# Side-chain swaps in a minibinder against a Hyphomicrobiales histidine kinase

The target was a histidine kinase from Hyphomicrobiales, possibly a single domain of it.

Target sequence: MMLRSALLAALAIALGASAASAGTFPVPDENPIATVSIPDAWEPKAYDGGVEATSNDGAIYIAVEQVKAEDIKSAIEEGIKFFLKSGVDIDAASQKQTETKINGLDAFDLSFAGKDKNGPTNVSLTLVKTNAPGKILMLYYWGSPDGEKANATELQKVSDSIQATK

Starting minibinder: MDFDSPESFSELIRALVDQLFSDPVAFLERLSDLFEEDGADLEFSFSEDTVTVYFDFPDDDDLPRTRIAISRDFQSDDFDMRPEERERR

A model of the two together, with the target as the first chain:
């Protein structure tokens, strides 16, 4: 009787049952300065510079990528162009600048009120300090107020998962 | 500029951001240049409080028309004394 084999299979199933529902992504893909975990349901897409995803209900967009500190001004300009080209109108007069932390990392949030095809949306670029000299993270974000409420738990988990590598 | 120091990170980013938006016309010109490289048409609209730039791609129906609005409440000397507002003093 192969009871030992059945026990090992049951143990493997139990370990598999504890698997996380989110994937962890290096940023960038090679020589990462950070990692981030994104829910599988958001179907994250990795690319050389980082990872992007849209929430399952389509209400939240997020991307995380590396930026060189010397390129911060041009990265902000390209980020605003990216939002506009994605169909996000921006009210630059609504600009808010917030010094904050993302999972204990020093961060700077540049945010705006915006509007997409579905209505009002919050828009932001967040720059996050890392341990890599001259390199930082940039977080691209837009999400409707209702989408933020509906996805609040998932958003908090993504934010809490951002870790600088050593 | 030392982005590697935790004590100075947010101060340095704030200074860069404030500089970037200190001249809203220059900001819009740089952004417009980036869009024109992609074949966008630009339309400027001026009001008492706001400059708006519309971006439109007439040769690509898949790209949306969008806009960015900048007001005199941005930290820019160029917008503190708009000509229309000066006449009303």

All structures and binding outcomes here were predicted by computer, not measured.

## L34G + F35Y + P83V

The first candidate carried L34G + F35Y + P83V, and the predicted effect was positive. In the binder's second helix, G34 gave up the leucine's packing against target E77, E78 and K81 but kept its backbone hydrogen bond to K81. Y35 lost touch with target L84, while its hydroxyl allowed a hydrogen bond to the K81 backbone.

In the fourth strand, V83 met target L84 and G87 and hydrogen-bonded to D89 through its backbone NH, which proline lacks. The pose also shifted, so no single swap could take the credit. This became the running best.

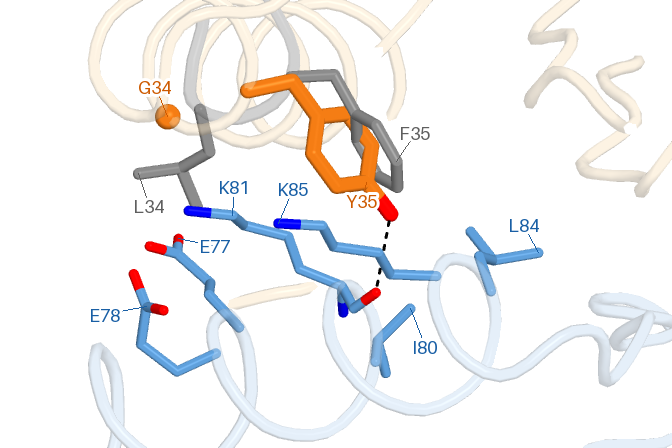
F35Y and L34G near target E77, K81 and L84, with old side chains gray, new ones orange and target residues blue. Dashes in these pictures mark polar contacts in a single prediction; only those that persist from model to model count as bonds in the text.

## L31V + G34L + D60F

L31V + G34L + D60F had a strongly negative predicted effect, and the binder could not be placed reliably. Binder L31 had rested against target E77 and K81, which a shorter valine might not reach, while loop residue D60 had only grazed target K85. G34L restored the starting leucine, so that residue could fit in at least one setting.

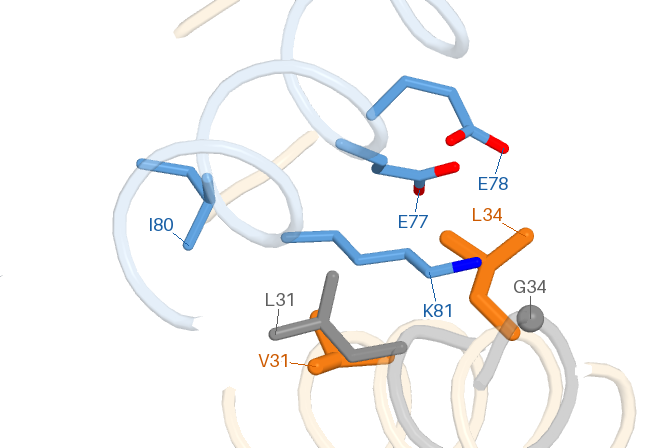
G34L and L31V beside target E77, E78, I80 and K81.

## R14K + V17L + F57L

For R14K + V17L + F57L, the prediction was sharply negative, with no dependable docking. R14, in the binder's first helix, had hydrogen-bonded to target Q97, paired with E99 and lain against F108. Lysine keeps the charge but lacks the flat, multi-donor guanidinium suited to that combination. The other swaps altered the binder's contacts with target L110 (from V17) and K85 (from F57).

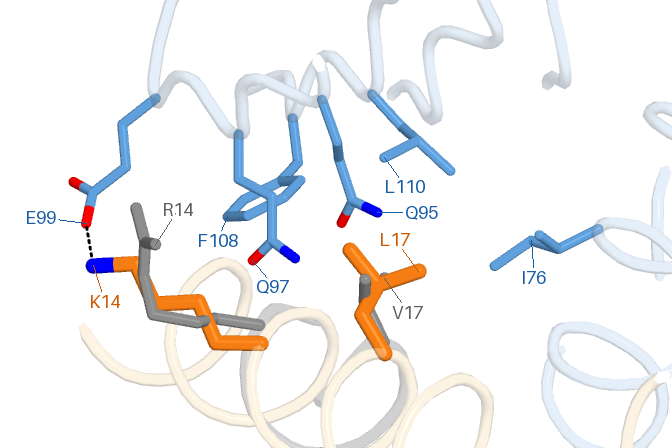
V17L and R14K near target Q97, E99, F108 and L110.

## G34M + M81A + V83K

G34M + M81A + V83K came out heavily negative in the prediction. Binder M34 reached target E78 and K81, but both fourth-strand positions let go. M81 had covered target I80, L84 and I90, and V83 had touched L84 and G87; neither replacement held a steady contact. Uncovering that largely nonpolar patch probably outweighed the gains.

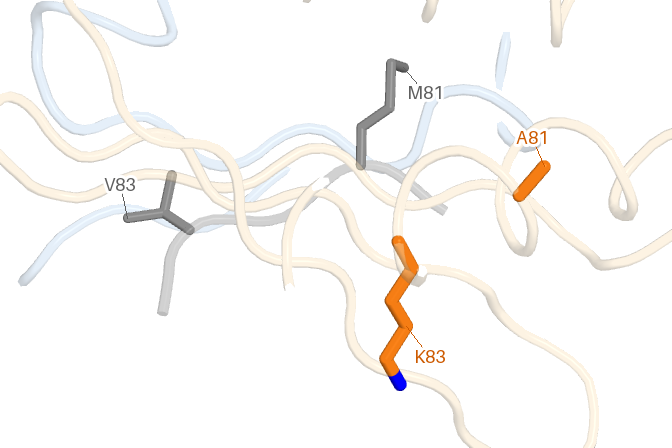
M81A and V83K, with the old binder laid onto the new pose and no target residue close enough to draw.

## F3L + F21L + D38N

The predicted effect of F3L + F21L + D38N was very negative, leaving the binding mode unresolved. Binder F3 had sat against target A69, K129 and I136, and binder F21 against I80, Q95 and L110. Leucine offers less surface than either ring, and D38N removed the charge behind a salt bridge to target K81. Any of these could have mattered.

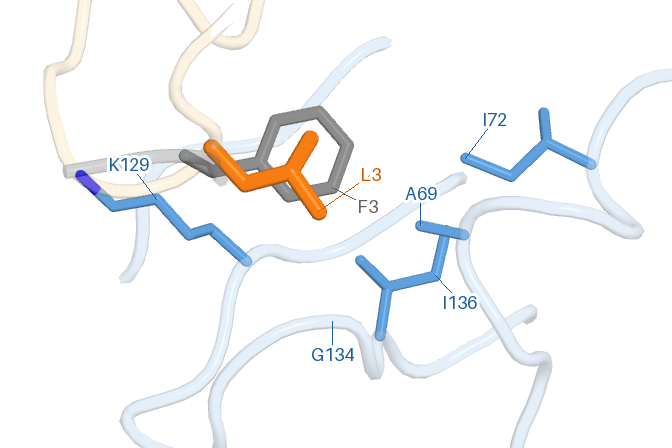
F3L among target A69, I72, K129 and I136.

## F9L + Q19N + L20M

With F9L + Q19N + L20M, all in the first helix, the predicted effect was steeply negative and no trustworthy complex emerged. Binder F9 had spread across target D106, A107, L127, V128, K129 and I136, a site leucine might underfill. Shortening binder Q19 could have broken its hydrogen bond to target K73, and flexible methionine replaced a leucine seated against K73, I76 and E77.

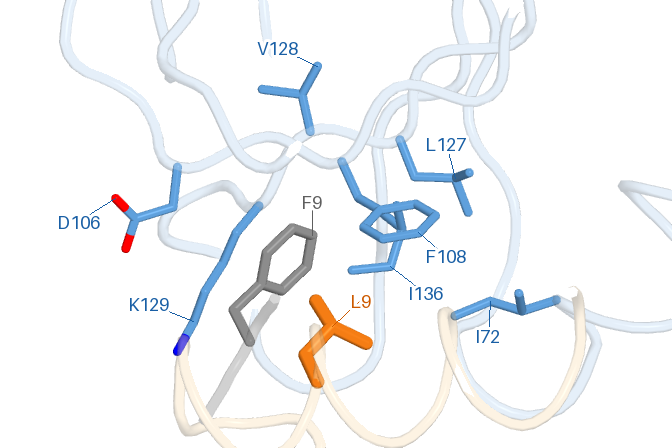
F9L near target D106, L127, V128, K129 and I136.

## P6K + V17Y + F21D

P6K + V17Y + F21D was predicted to have a large negative effect, and the binder's position became uncertain. Binder P6 had made no lasting contact, but V17 and F21 had both leaned on target L110. Tyrosine might have crowded that spot, while aspartate would put a charge, costly to bury, where a ring had met hydrocarbon.

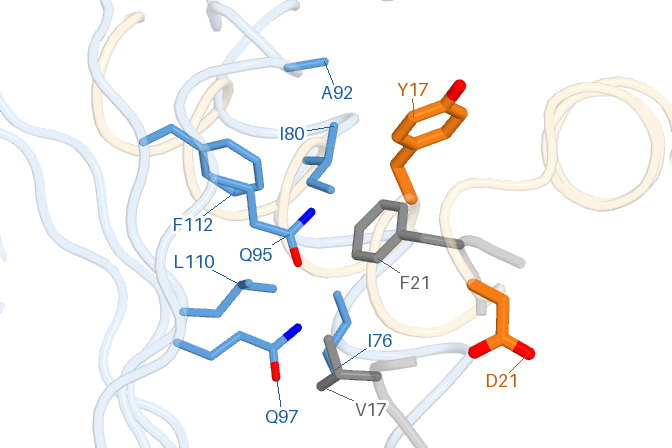
V17Y and F21D laid onto the earlier design's pose, near target I80, Q95, L110 and F112.

## M1L + S10D + V83L

Combining M1L + S10D + V83L gave a markedly negative predicted effect. Binder D10 brought its carboxylate close to target E99, a likely repulsion. L83 kept the backbone bond to target D89 but lost the valine's packing with L84 and G87, and the binder's first residue released target A69.

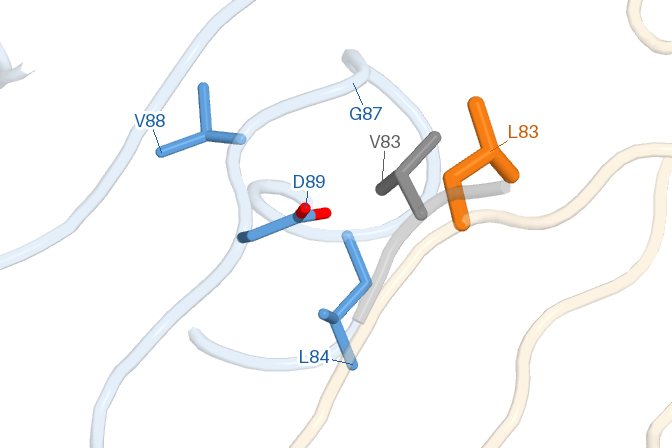
V83L beside target L84, G87, V88 and D89.

## R14Q + F27G + L63A

The prediction for R14Q + F27G + L63A was severely negative, without a credible arrangement of the chains. Glutamine could not reproduce binder R14's salt bridge to target E99. F27G removed a ring that had lain against target E77 and I80, and glycine may also have loosened the second helix. Binder L63 had merely brushed target K85.

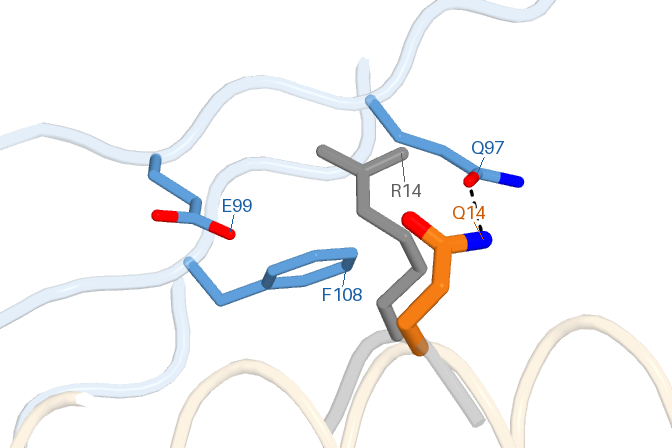
R14Q near target Q97, E99 and F108.

## I13L + M81L + E87P

I13L + M81L + E87P had a positive predicted effect. Binder L13 met the same target residues as the isoleucine, I72, F108 and L127, and leucine generally suits a helix better. Binder L81 gave up packing with target I80 and I90, stayed on L84, and formed a backbone-to-backbone hydrogen bond with I90, as paired strands do.

Binder position 87 had no steady contact either way. Elsewhere, binder Y35 picked up target L84, while F21 left L110. The strand bond may have helped, though no swap was isolated. All three were carried into the new running best.

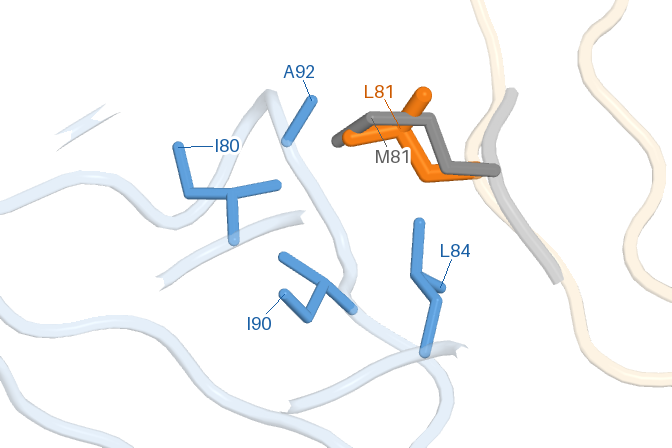
M81L among target I80, L84, I90 and A92.

## S10F + F57L + T66L

S10F + F57L + T66L produced a strongly negative prediction and no settled complex. Binder S10 had sat against target E99 and hydrogen-bonded to the A107 backbone, which a phenyl ring cannot do. F57L again shrank a loop side chain lying against target K85, whereas binder T66 had no persistent contact to lose.

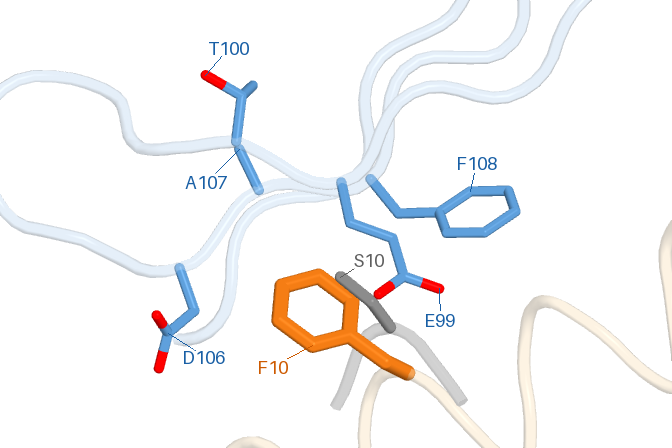
S10F near target E99, D106, A107 and F108.

## E11A + A15E + D80L

For E11A + A15E + D80L, the predicted effect was substantially negative. None of these binder positions had engaged the target steadily, and afterwards only L80 skimmed target I90. Binder F27 lost target E77 while the N-terminal loop gained contacts. These changes did not explain so large a drop.

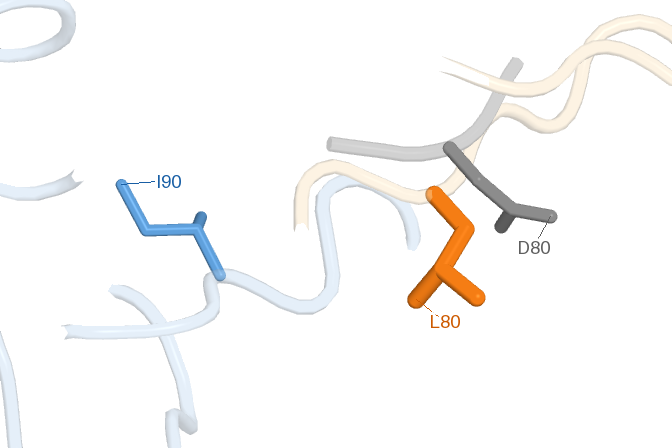
D80L beside target I90.

## R30N + G34A + L81F

R30N + G34A + L81F was strongly negative in its predicted effect. Binder F81 kept the strand bond and spread over target I80, L84, I90 and A92, and binder A34 met target K81. However, N30 reduced the salt bridge with target E77 to a hydrogen bond, and binder L31, Y35 and F79 lost target K81, L84 and A92, respectively. The lost charge pair or the displacement of neighbours may have cost more than the ring added.

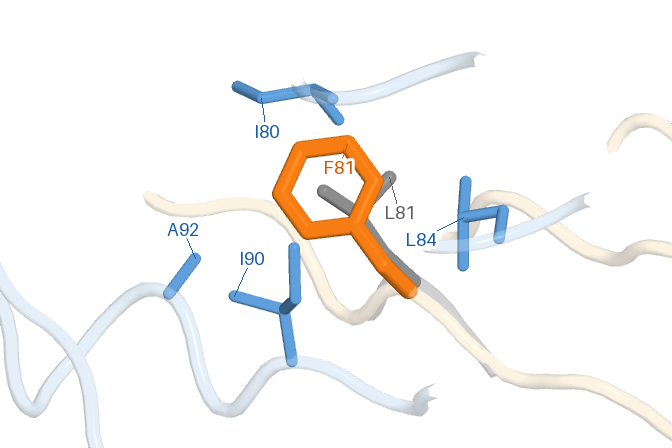
L81F among target I80, L84, I90 and A92.

## F3L + S10F + Y35F

A large negative effect was predicted for F3L + S10F + Y35F. Binder L3 retained only target A69, losing I72, I136 and the backbone bond to K129. F10 lay across target E99, D106, A107 and F108, and F35 added K85, but both forfeited hydrogen bonds to the target backbone, at A107 and K81 respectively. Extra nonpolar contact apparently did not compensate.

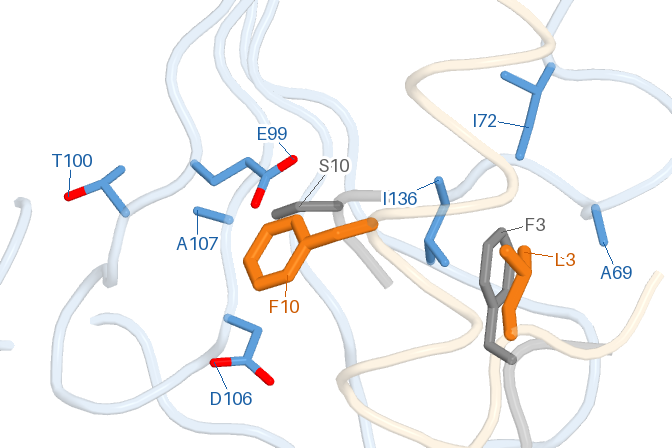
S10F and F3L near target A69, I72, E99, A107 and I136.

## L20K + F21I + L63V

With L20K + F21I + L63V, the prediction turned deeply negative and the docking was unreliable. Binder L20 had contacted target I76 and E77; lysine might pair with the glutamate but would be a poor cover for the isoleucine. F21I removed the ring from target I80 and Q95, and L63V shortened a side chain touching target K85.

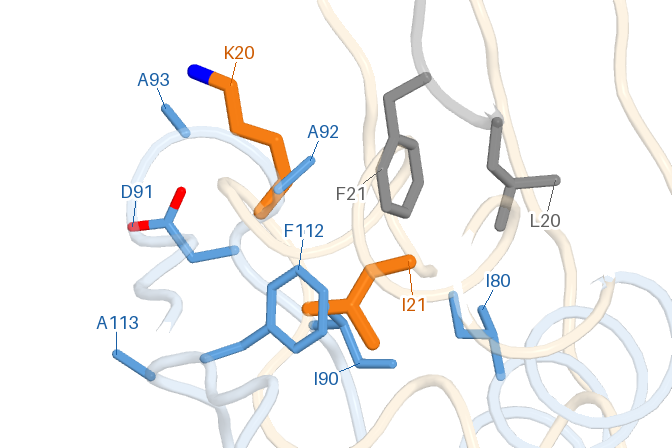
L20K and F21I laid onto the earlier design's pose, with target I80, I90, A92 and F112.

## F9M + F21L + L81F

The predicted effect of F9M + F21L + L81F was heavily negative, again with no believable placement. The first helix lost the rings that had met target L127, V128 and I136 (binder F9) and I80 and Q95 (binder F21). Aliphatic replacements may have matched those surfaces less well, although the bulkier fourth-strand residue could also have contributed.

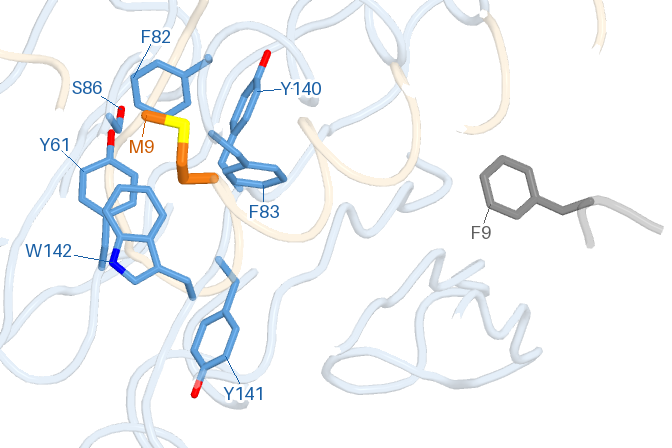
F9M laid onto the earlier design's pose, with target Y61, F82, F83 and W142.

## M1Q + L16F + F21L

M1Q + L16F + F21L had a decidedly large negative predicted effect. Binder L21 left target I80 and met Q95, L110 and F112. Binder F16 kept target I72 but lost K73, as did Q19, whose hydrogen bond disappeared. Binder R30 now lay near K73, a like charge. Disruption around that lysine was a plausible cause, while M1Q gave up only glancing contacts.

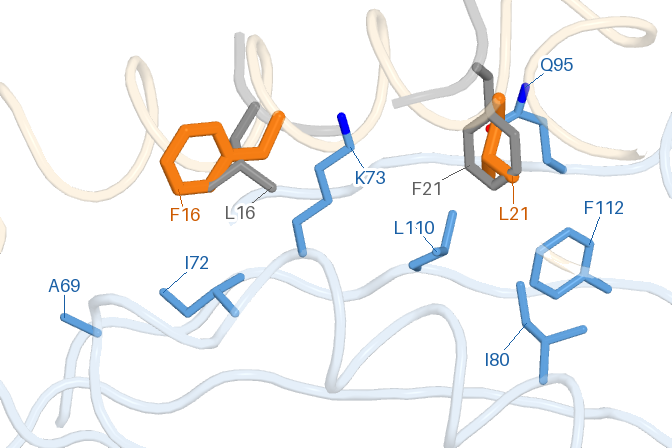
F21L and L16F near target I72, K73, I80, Q95 and L110.

## The overall best design

The best design carried I13L + L34G + F35Y + M81L + P83V + E87P. Its predicted binding improved on the start, and its interface was modelled with confidence.

Final sequence: MDFDSPESFSELLRALVDQLFSDPVAFLERLSDGYEEDGADLEFSFSEDTVTVYFDFPDDDDLPRTRIAISRDFQSDDFDLRVEERPRR

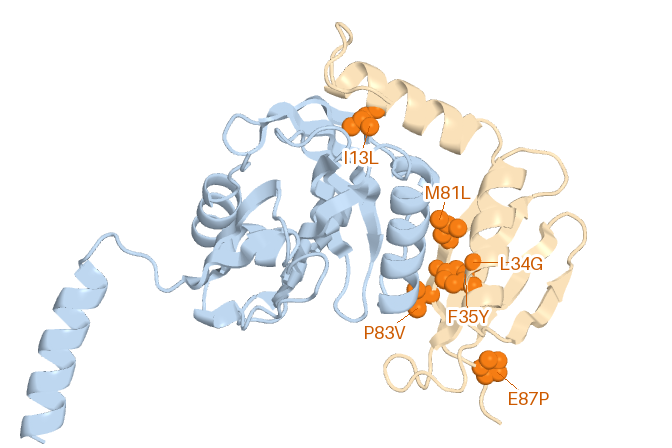
The whole final complex, with the target pale blue, the binder pale orange and side chains that differ from the start as orange spheres.

## What this target wants from a binder

The predictions favored a nonpolar face along the binder's N-terminal loop and first helix. Phenylalanines at 3, 9 and 21, with L13, L16, V17 and L20, covered target I72, I76, I80, F108, L110, L127 and I136. Binder F27 and L31 continued that packing along the target helix bearing E77 and K81.

Around this face, they favored matched polar partners: binder S10 with the target A107 backbone, R14 and D18 with Q97, Q19 with K73, R30 with E77, Y35 with the K81 backbone, and D38 with its side chain. Near target L84, they favored medium-sized aliphatic residues, binder L81 and V83, on a strand bonded to the I90 backbone. Binder F57 and L63 lay against target K85, and glycine sufficed at binder position 34.

The predictions disfavored candidates that replaced the rings at binder 3, 9 or 21, put acid near target E99, put charge on nonpolar patches, or exchanged hydrogen bonds and salt bridges for bulk. Because every swap came with others, these preferences remain inferences from combinations.